Designing a nanobody against a Nocardia ESAT-6-like protein

Target, an ESAT-6-like protein from Nocardia (possibly one domain of it): MVPEEIRAVGQFVADIARQLRSGLNSASSDVAALLADGWRGDASNEFFGGWTELRDGGVKILQALDVMTERLGVQANSYQATDDSTSQQFPSLNLHL

Starting nanobody: QVQLVESGGGMVQPGGSLRLSCAASGFVLQVFSMSWVRRAPGKGPEWVSTINVYNGTTNYADSVKGRFTISRDNAKNTLYLQMNSLKPEDTALYYCAALDLDGRILHWGQGTQVTVSS

Predicted structure:
């Protein structure tokens, strides 16, 4: 049984992880559309490289926050979608992201 | 306009091979993890394989390990599934899907039919 103060900190960490994950997902969609919109050349390649570094760093932070959340007695965020029609068609998909 | 179009399905005898393609337009698929999912007649969807954009790792369902290979050609903005040693139980409609970090499917295609029978 975890003291309520520690659970409250764990919930705060889980909320931060949710916000970061949402921001990275939104940025990923914008980046994918931007690069498909005809932006080409050395600048776009350098941008994609920087985006990749940012995304990879963000994923590492998310993994650490999930560990912290669980150690504080709160269930970590799921990597699988559960609430839209596409997610309902693939409920057991393990993406190993 | 965002689109994924699968192709390369068809009829093949047991033990045969097929290569599926999934061409993306309106977005650069290299930004996302990509999966193949299949739906056999009268069955629910089954995950087949994923290529993870974060570290390039490929993963396969146990039922296809050693027989199927997922890959992509970033220059052609195309995902592939090489299917070898096909069995009748591989008969299904095969979809490719682009995924977000939560594993939600952002985009998926109409599917391409694979039929394995003698």
């Amino acid at each position: 049984m975890v003291p309520e103060e520690i659970r409250a900190v764990g919930q705060f960490v889980a909320d931060i992880a949710r916000q970061l994950r949402s921001g990275l997902n939104s940025a990923s969609s914008d980046v994918a559309a931007l690069l498909a919109d005809g932006w080409r050349g050395d600048a776009s390649n350098e941008f994609f490289g920087g985006w990749t570094e940012l995304r990879d760093g963000g994923v590492k932070i998310l993994q650490a926050l999930d560990v912290m959340t669980e150690r504080l007695g709160v269930q970590a965020n799921s990597y699988q979608a559960t609430d839209d029609s596409t997610s309902q068609q693939f409920p057991s998909l393990n993406l190993h992201l | 306009q965002v689109q994924l179009v699968e192709s390369g399905g068809g009829m093949v005898q047991p033990g045969g091979s097929l290569r599926l393609s999934c061409a993306a337009s309106g977005f650069v698929l290299q930004v996302f993890s990509m999966s193949w999912v299949r739906r056999a007649p009268g069955k629910g969807p089954e995950w087949v394989s994923t290529i993870n954009v974060y570290n390039g790792t490929t993963n396969y369902a146990d039922s296809v390990k050693g027989r199927f290979t997922i890959s992509r050609d970033n220059a052609k903005n195309t995902l592939y599934l090489q299917m070898n040693s096909l069995k009748p139980e591989d008969t299904a409609l095969y979809y490719c899907a682009a995924l977000d970090l939560d594993g939600r499917i952002l985009h998926w295609g109409q599917g391409t039919q694979v039929t394995v029978s003698s």

The site has two parts. The nanobody's binding loops, CDR1, CDR2 and CDR3, meet a helical face that includes target Arg21, Asn25, Ala32, Phe48 and Arg55. Its framework and part of CDR3 hold a hydrophobic stretch near the target's C-terminus, around Phe90, Leu93 and Leu95. Residues are numbered sequentially along each chain, without an antibody numbering scheme.

All structures and binding outcomes here are computed predictions, not measurements. Each mutant carries changes to the nanobody and is compared with the reference, the best design so far, which at first is the starting sequence.

1. What does Arg104Lys do in CDR3, where the arginine rests against target Ala81? Prediction: Affinity is expected to stay about the same, and the reference is kept. The lysine finds no steady partner, and binder Phe27 loses its contact with target Ala32. Neither lost contact seems to matter much here.

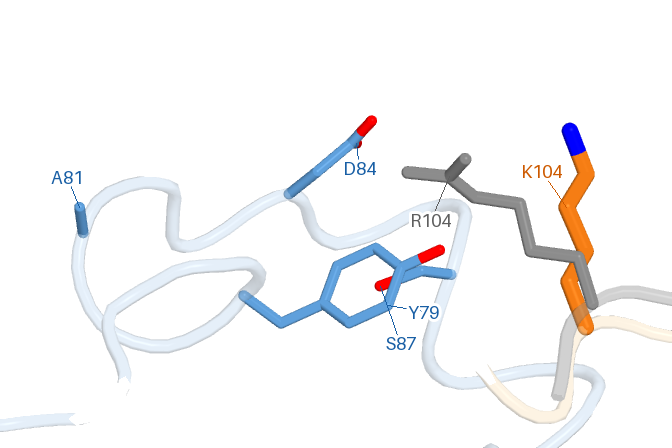
Arg104Lys, with the old side chain in gray, the new one in orange, and target Tyr79, Ala81, Asp84 and Ser87 in blue. Only one of the repeated predictions is pictured each time, with dashes for its possible hydrogen bonds; the text follows the consensus of the predictions, so the two can differ.

2. Leu99 in CDR3 lies against target Leu95, so what follows from Leu99Glu? Prediction: The change is predicted to weaken binding and is dropped. The mutant cannot be placed reliably on the target, leaving its contacts unknown. A likely cost is putting a charged group, which prefers water, where two leucines meet.

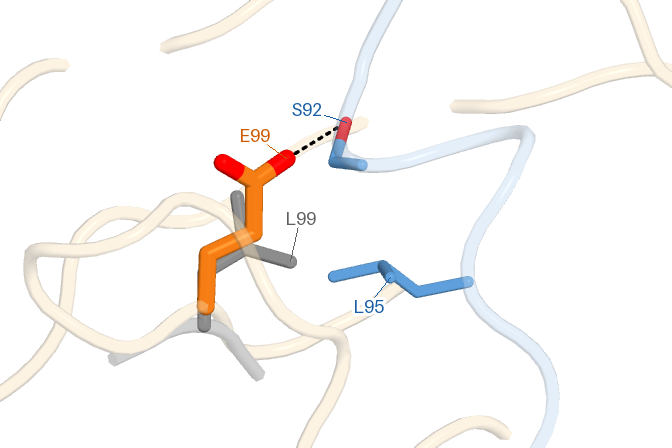
Leu99Glu beside target Ser92 and Leu95.

3. How does Leu106Thr fare, given that this CDR3 leucine only grazes target Ser29? Prediction: Computed affinity decreases, so leucine stays. The mutant's position is uncertain, and so faint an original contact hardly explains the loss. The leucine may instead help support the shape of its own loop.

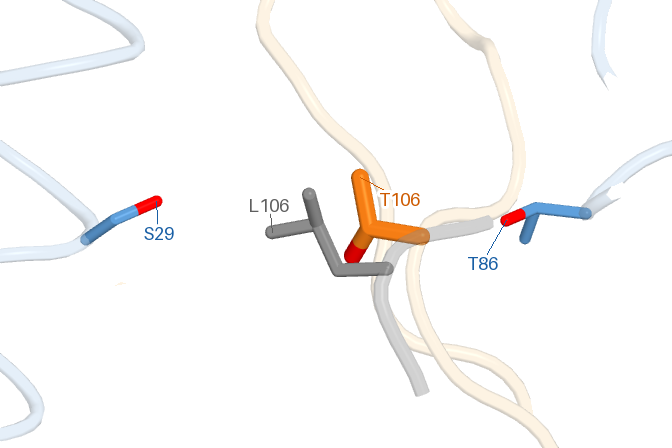
Leu106Thr with target Ser29 and Thr86.

4. What if Arg104Ser puts a small polar residue in place of the CDR3 arginine next to target Ala81? Prediction: This is expected to reduce affinity and is not kept. No dependable bound arrangement emerges. Since lysine is tolerated without touching Ala81, length or positive charge may count for more than that contact.

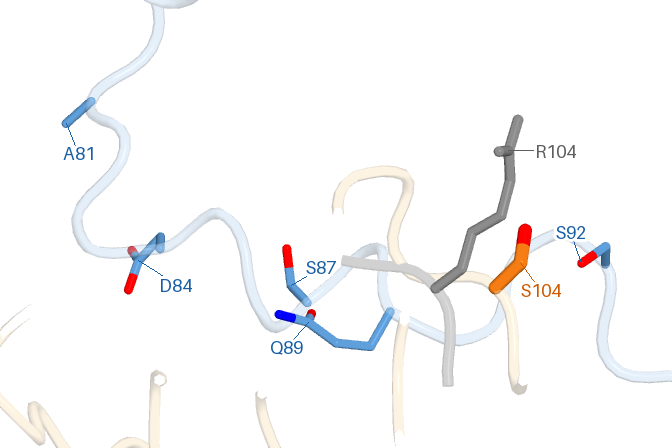
Arg104Ser with target Ala81, Asp84, Ser87, Gln89 and Ser92.

5. Asp102 in CDR3 lies against target Arg21, forms a salt bridge with it and hydrogen-bonds to target Asn25. What comes of Asp102Arg? Prediction: Modelled affinity decreases sharply, and aspartate is retained. The new contacts cannot be read with confidence, but reversing the charge probably turns attraction to Arg21 into repulsion.

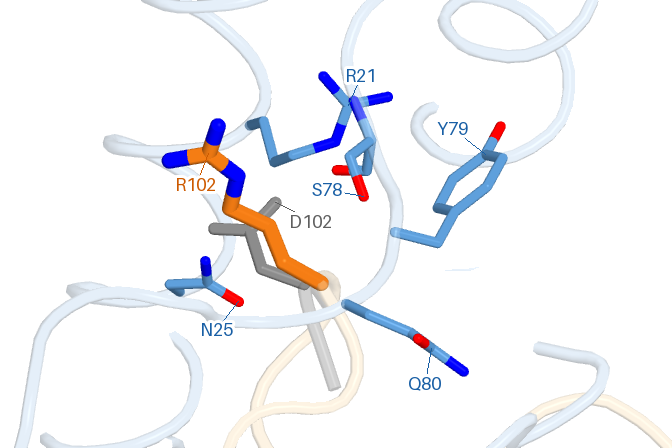
Asp102Arg laid onto the reference's pose, with target Arg21, Asn25 and Tyr79.

6. Ser33 in CDR1 only just reaches target Leu97. What is the effect of Ser33Trp? Prediction: It is predicted to weaken binding greatly, so the reference stands. The mutant has no well-defined placement. Tryptophan's rigid double ring is plausibly too large for the space around the serine.

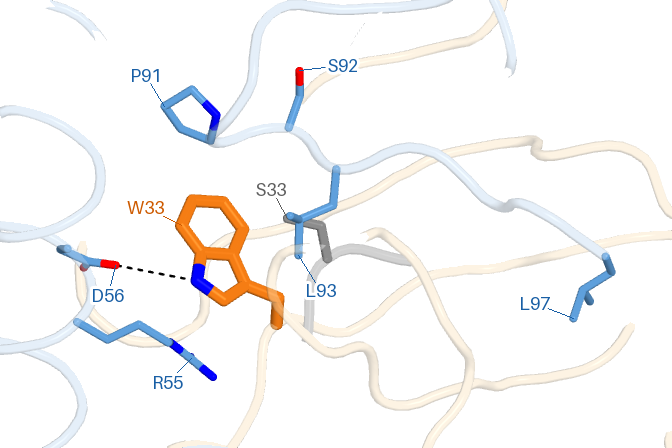
Ser33Trp with target Arg55, Asp56, Leu93 and Leu97.

7. What happens with Phe32Leu, which replaces a CDR1 ring lying against target Ser28 and Ala32? Prediction: Expected affinity decreases, and phenylalanine stays. How the mutant sits is unclear. Leucine is still hydrophobic, but a broad, flat ring may cover these small helix residues better than a branched chain can.

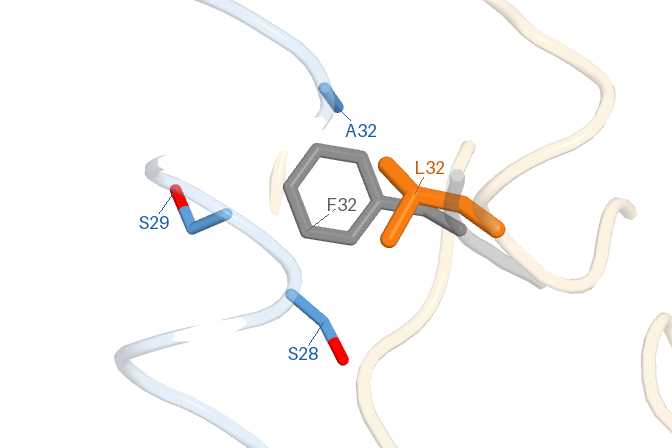
Phe32Leu near target Ser28, Ser29 and Ala32.

8. Gly103 in CDR3 makes only glancing contact with target Leu95 and Leu97. What does Gly103Val bring? Prediction: Computed affinity is essentially unchanged, and the change is not carried forward. Valine does settle against Leu95. Any benefit may be offset by the loss of glycine's backbone freedom, so an added contact need not mean a better design.

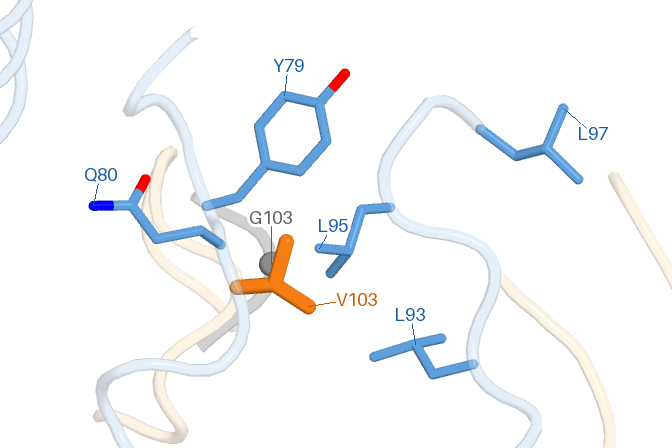
Gly103Val with target Leu93, Leu95 and Leu97.

9. How does the interface respond to Ile105Thr, at a CDR3 position touching target Thr86 and Phe90? Prediction: The change is expected to reduce affinity and is set aside. The modelled complex is too uncertain to assign contacts. Threonine branches as isoleucine does, but its hydroxyl probably suits the face of Phe90 less well than hydrocarbon.

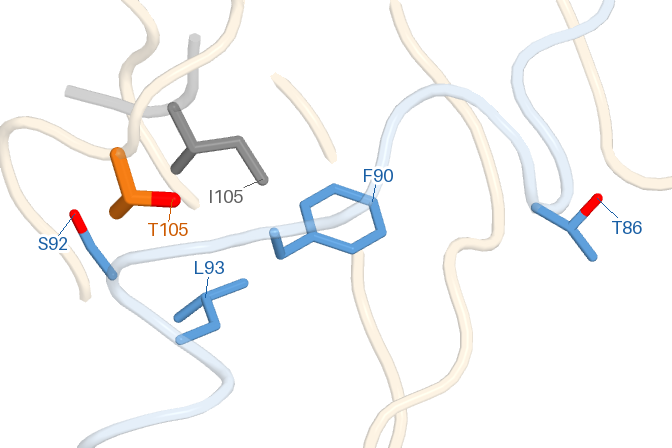
Ile105Thr with target Thr86, Phe90, Ser92 and Leu93.

10. What do Leu99Glu and Ile105Pro do together in CDR3, where the leucine meets target Leu95 and the isoleucine meets target Thr86 and Phe90? Prediction: The pair is predicted to weaken binding, and neither is adopted. No trustworthy placement results. Leu99Glu is unfavorable alone and could account for the loss, so this mutant says little about the proline.

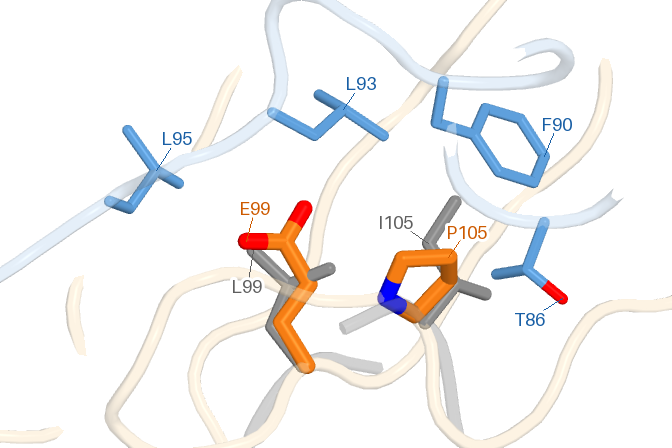
Leu99Glu and Ile105Pro with target Thr86, Phe90, Leu93 and Leu95.

11. Val53 in CDR2 leans on target Arg55. What is the result of Val53Glu? Prediction: Modelled affinity decreases, and valine remains. Glutamate could in principle pair with arginine, but there is no reliable structure to show such a bridge. Valine may suit the nonpolar stem of Arg55, whereas a carboxylate needs the right geometry to repay the cost of shedding water.

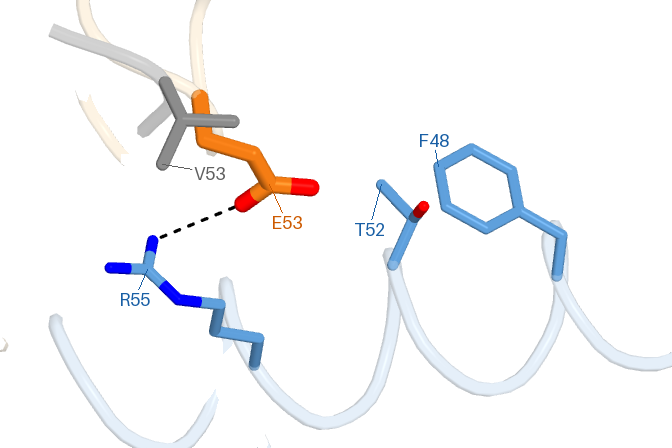
Val53Glu near target Phe48, Thr52 and Arg55.

12. Gln30 in CDR1 touches target Phe48, while Leu101 in CDR3 touches target Leu24 and Asn25 and hydrogen-bonds to the latter through its backbone. What follows from Gln30Ile with Leu101Ile? Prediction: Together they are expected to enhance affinity, and this mutant becomes the reference. Both isoleucines keep the earlier contacts, and binder Val28 now also rests on target Ala32. A more hydrophobic partner for Phe48 or a better fit near Leu24 could be responsible, but the two changes cannot be credited separately.

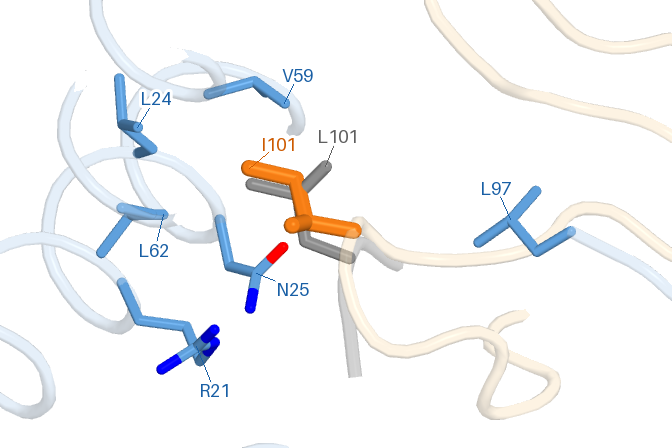
Leu101Ile with target Arg21, Leu24, Asn25 and Leu62.

13. What does Ser33Ile do at the CDR1 position where serine brushes target Leu97? Prediction: Computed affinity increases, and the change joins the reference. Isoleucine nestles against Leu97. Elsewhere, binder Asn52 gains a hydrogen bond to the backbone of Leu97, and target Trp51 gains a contact with binder Val31 and a hydrogen bond with binder Tyr54. A medium-sized hydrophobic side chain seems to fill a space that serine leaves open and tryptophan overfills.

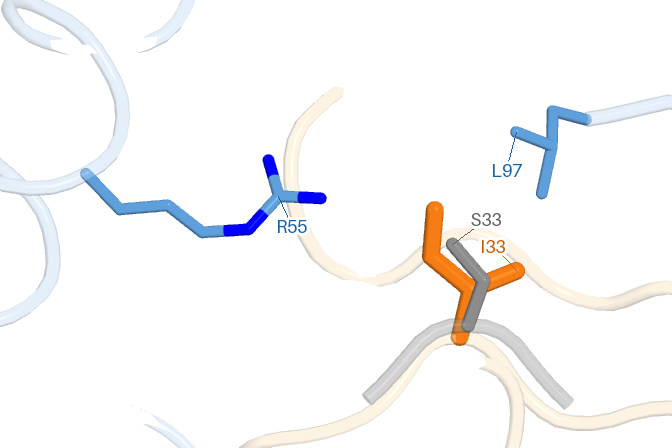
Ser33Ile with target Arg55 and Leu97.

14. In the reference's CDR3, Leu99 now contacts target Leu95 and Leu97, and Arg104 contacts target Tyr79 and Thr82. How do Leu99Lys and Arg104Lys fare together? Prediction: They are expected to reduce affinity greatly and are discarded. The mutant's contacts are unresolved. A charge among the target's leucines is the likelier cause, given Leu99Glu and the earlier tolerance of Arg104Lys, although position 104 has different neighbors now.

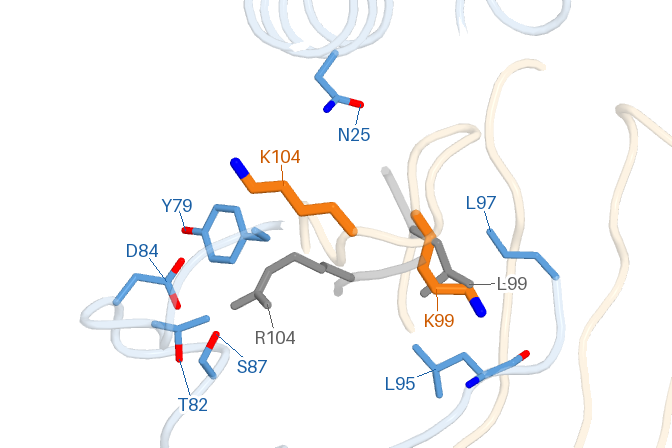
Leu99Lys and Arg104Lys laid onto the reference's pose, with target Tyr79, Thr82, Leu95 and Leu97.

15. What does Ile105Pro do alone, with the CDR3 isoleucine sitting against target Thr86, Phe90 and Leu95? Prediction: Expected affinity holds about level, and the reference is unchanged. Proline keeps all three neighbors and adds a backbone hydrogen bond to Thr86, while binder Asp100 loses touch with target Asn25. Set beside threonine, this suggests that nonpolar character matters more here than exact shape.

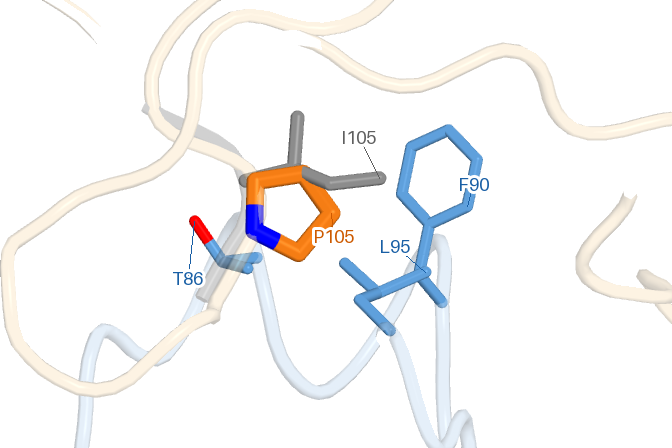
Ile105Pro with target Thr86, Phe90 and Leu95.

16. In CDR1, Phe27 touches target Ala32, and binder Val31 sits among target Ser28, Val31, Ala32, Phe48 and Trp51. What comes of Phe27Tyr with Val31Met? Prediction: The pair is predicted to weaken binding severely and is left behind. No convincing complex emerges. The longer methionine may crowd an enclosed spot, though tyrosine's added hydroxyl could also contribute.

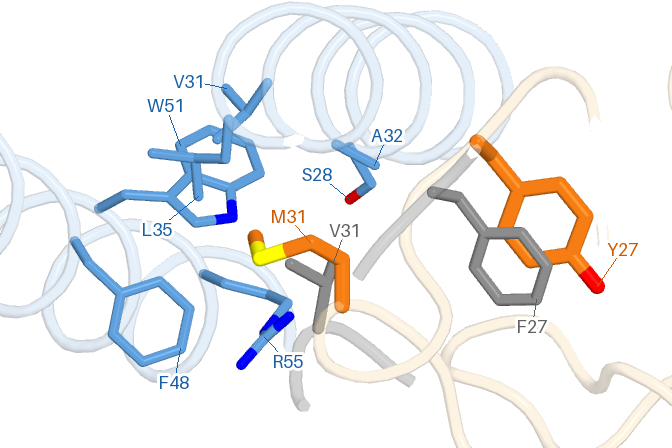
Phe27Tyr and Val31Met with target Ser28, Val31, Ala32, Phe48 and Trp51.

17. Val28 in CDR1 contacts target Ala32, Leu35 and Ala36, and shares a backbone-to-backbone hydrogen bond with Ala32. What is the effect of Val28Ala? Prediction: The change is predicted to strengthen binding, giving a new reference. Alanine keeps the hydrogen bond and the Leu35 contact but gives up the other packing. The contacts alone do not explain the gain; perhaps a smaller side chain lets the loop sit more easily on the helix.

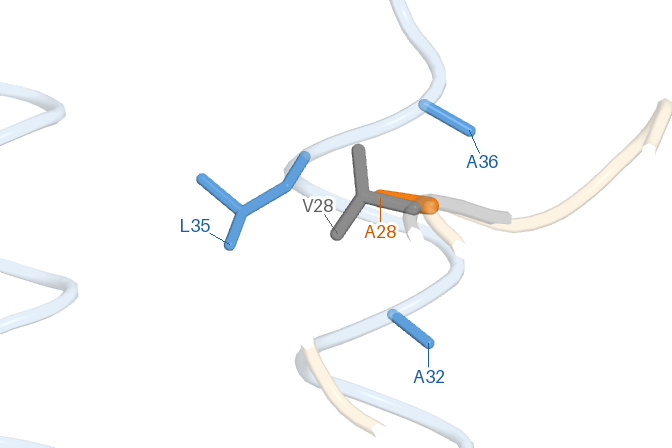
Val28Ala beside target Ala32, Leu35 and Ala36.

18. With binder Ala28 in place, how does Ile105Pro fare where the CDR3 isoleucine still meets target Thr86, Phe90 and Leu95? Prediction: Little difference in affinity is expected, so isoleucine stays. This time proline retains only Phe90. Binder Trp47 also loses a hydrogen bond to the backbone of target Leu95, and binder Leu99 parts from target Leu97. Nonpolar contact with Phe90, which survives in both of the mutants carrying proline without Leu99Glu, may be this position's main contribution.

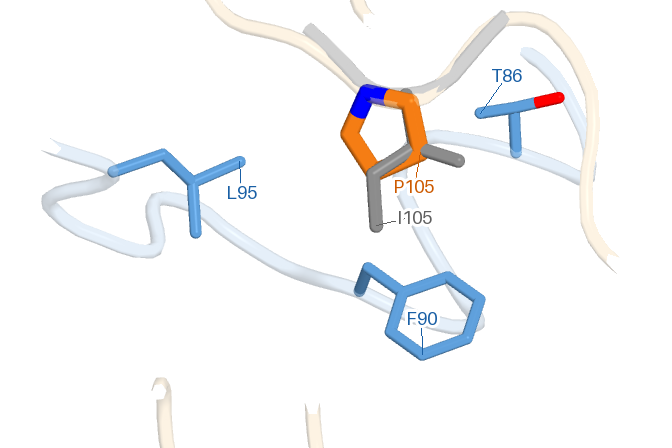
Ile105Pro shown with target Thr86, Phe90 and Leu95.

The best design overall is mutant 17, which carries Val28Ala, Gln30Ile, Ser33Ile and Leu101Ile. Its predicted binding is far stronger than that of the starting nanobody, though confidence in the modelled interface is only moderate.

Final nanobody: QVQLVESGGGMVQPGGSLRLSCAASGFALIVFIMSWVRRAPGKGPEWVSTINVYNGTTNYADSVKGRFTISRDNAKNTLYLQMNSLKPEDTALYYCAALDIDGRILHWGQGTQVTVSS

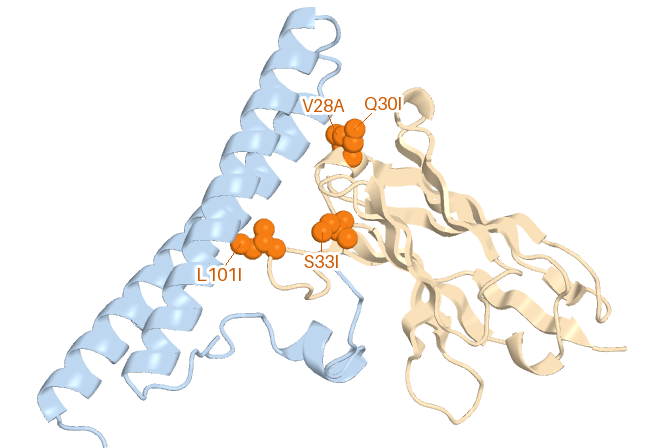
The whole final complex, with the target in pale blue, the nanobody in pale orange, and side chains that differ from the start as orange spheres.

On the target's helical face, the predictions favor closely fitted hydrophobic side chains and a well-placed negative charge. In the binder, that means a small alanine at 28, with its backbone bonded to target Ala32, an aromatic ring at 32, and aspartate at 102 opposite target Arg21. Isoleucines at 30 and 101, facing target Phe48 and Leu24 respectively, are favored as a pair.

Along the target's C-terminal stretch, the predictions favor nonpolar partners: isoleucine at 33 for target Leu97, leucine at 99 for target Leu95 and Leu97, and isoleucine or proline at 105 for target Phe90. Framework residues Val37, Pro45, Trp47, Tyr95 and Trp108 also line this stretch in the model, though no mutant tests them. A long, positively charged residue is preferred to serine at binder position 104, and leucine to threonine at 106.

The predictions argue against giving the binder a charge at 99, arginine at 102, glutamate at 53, a polar side chain at 105, or the bulk of tryptophan at 33, and against combining Phe27Tyr with Val31Met. They favor matching each side chain's size and polarity to its surroundings over simply adding contacts.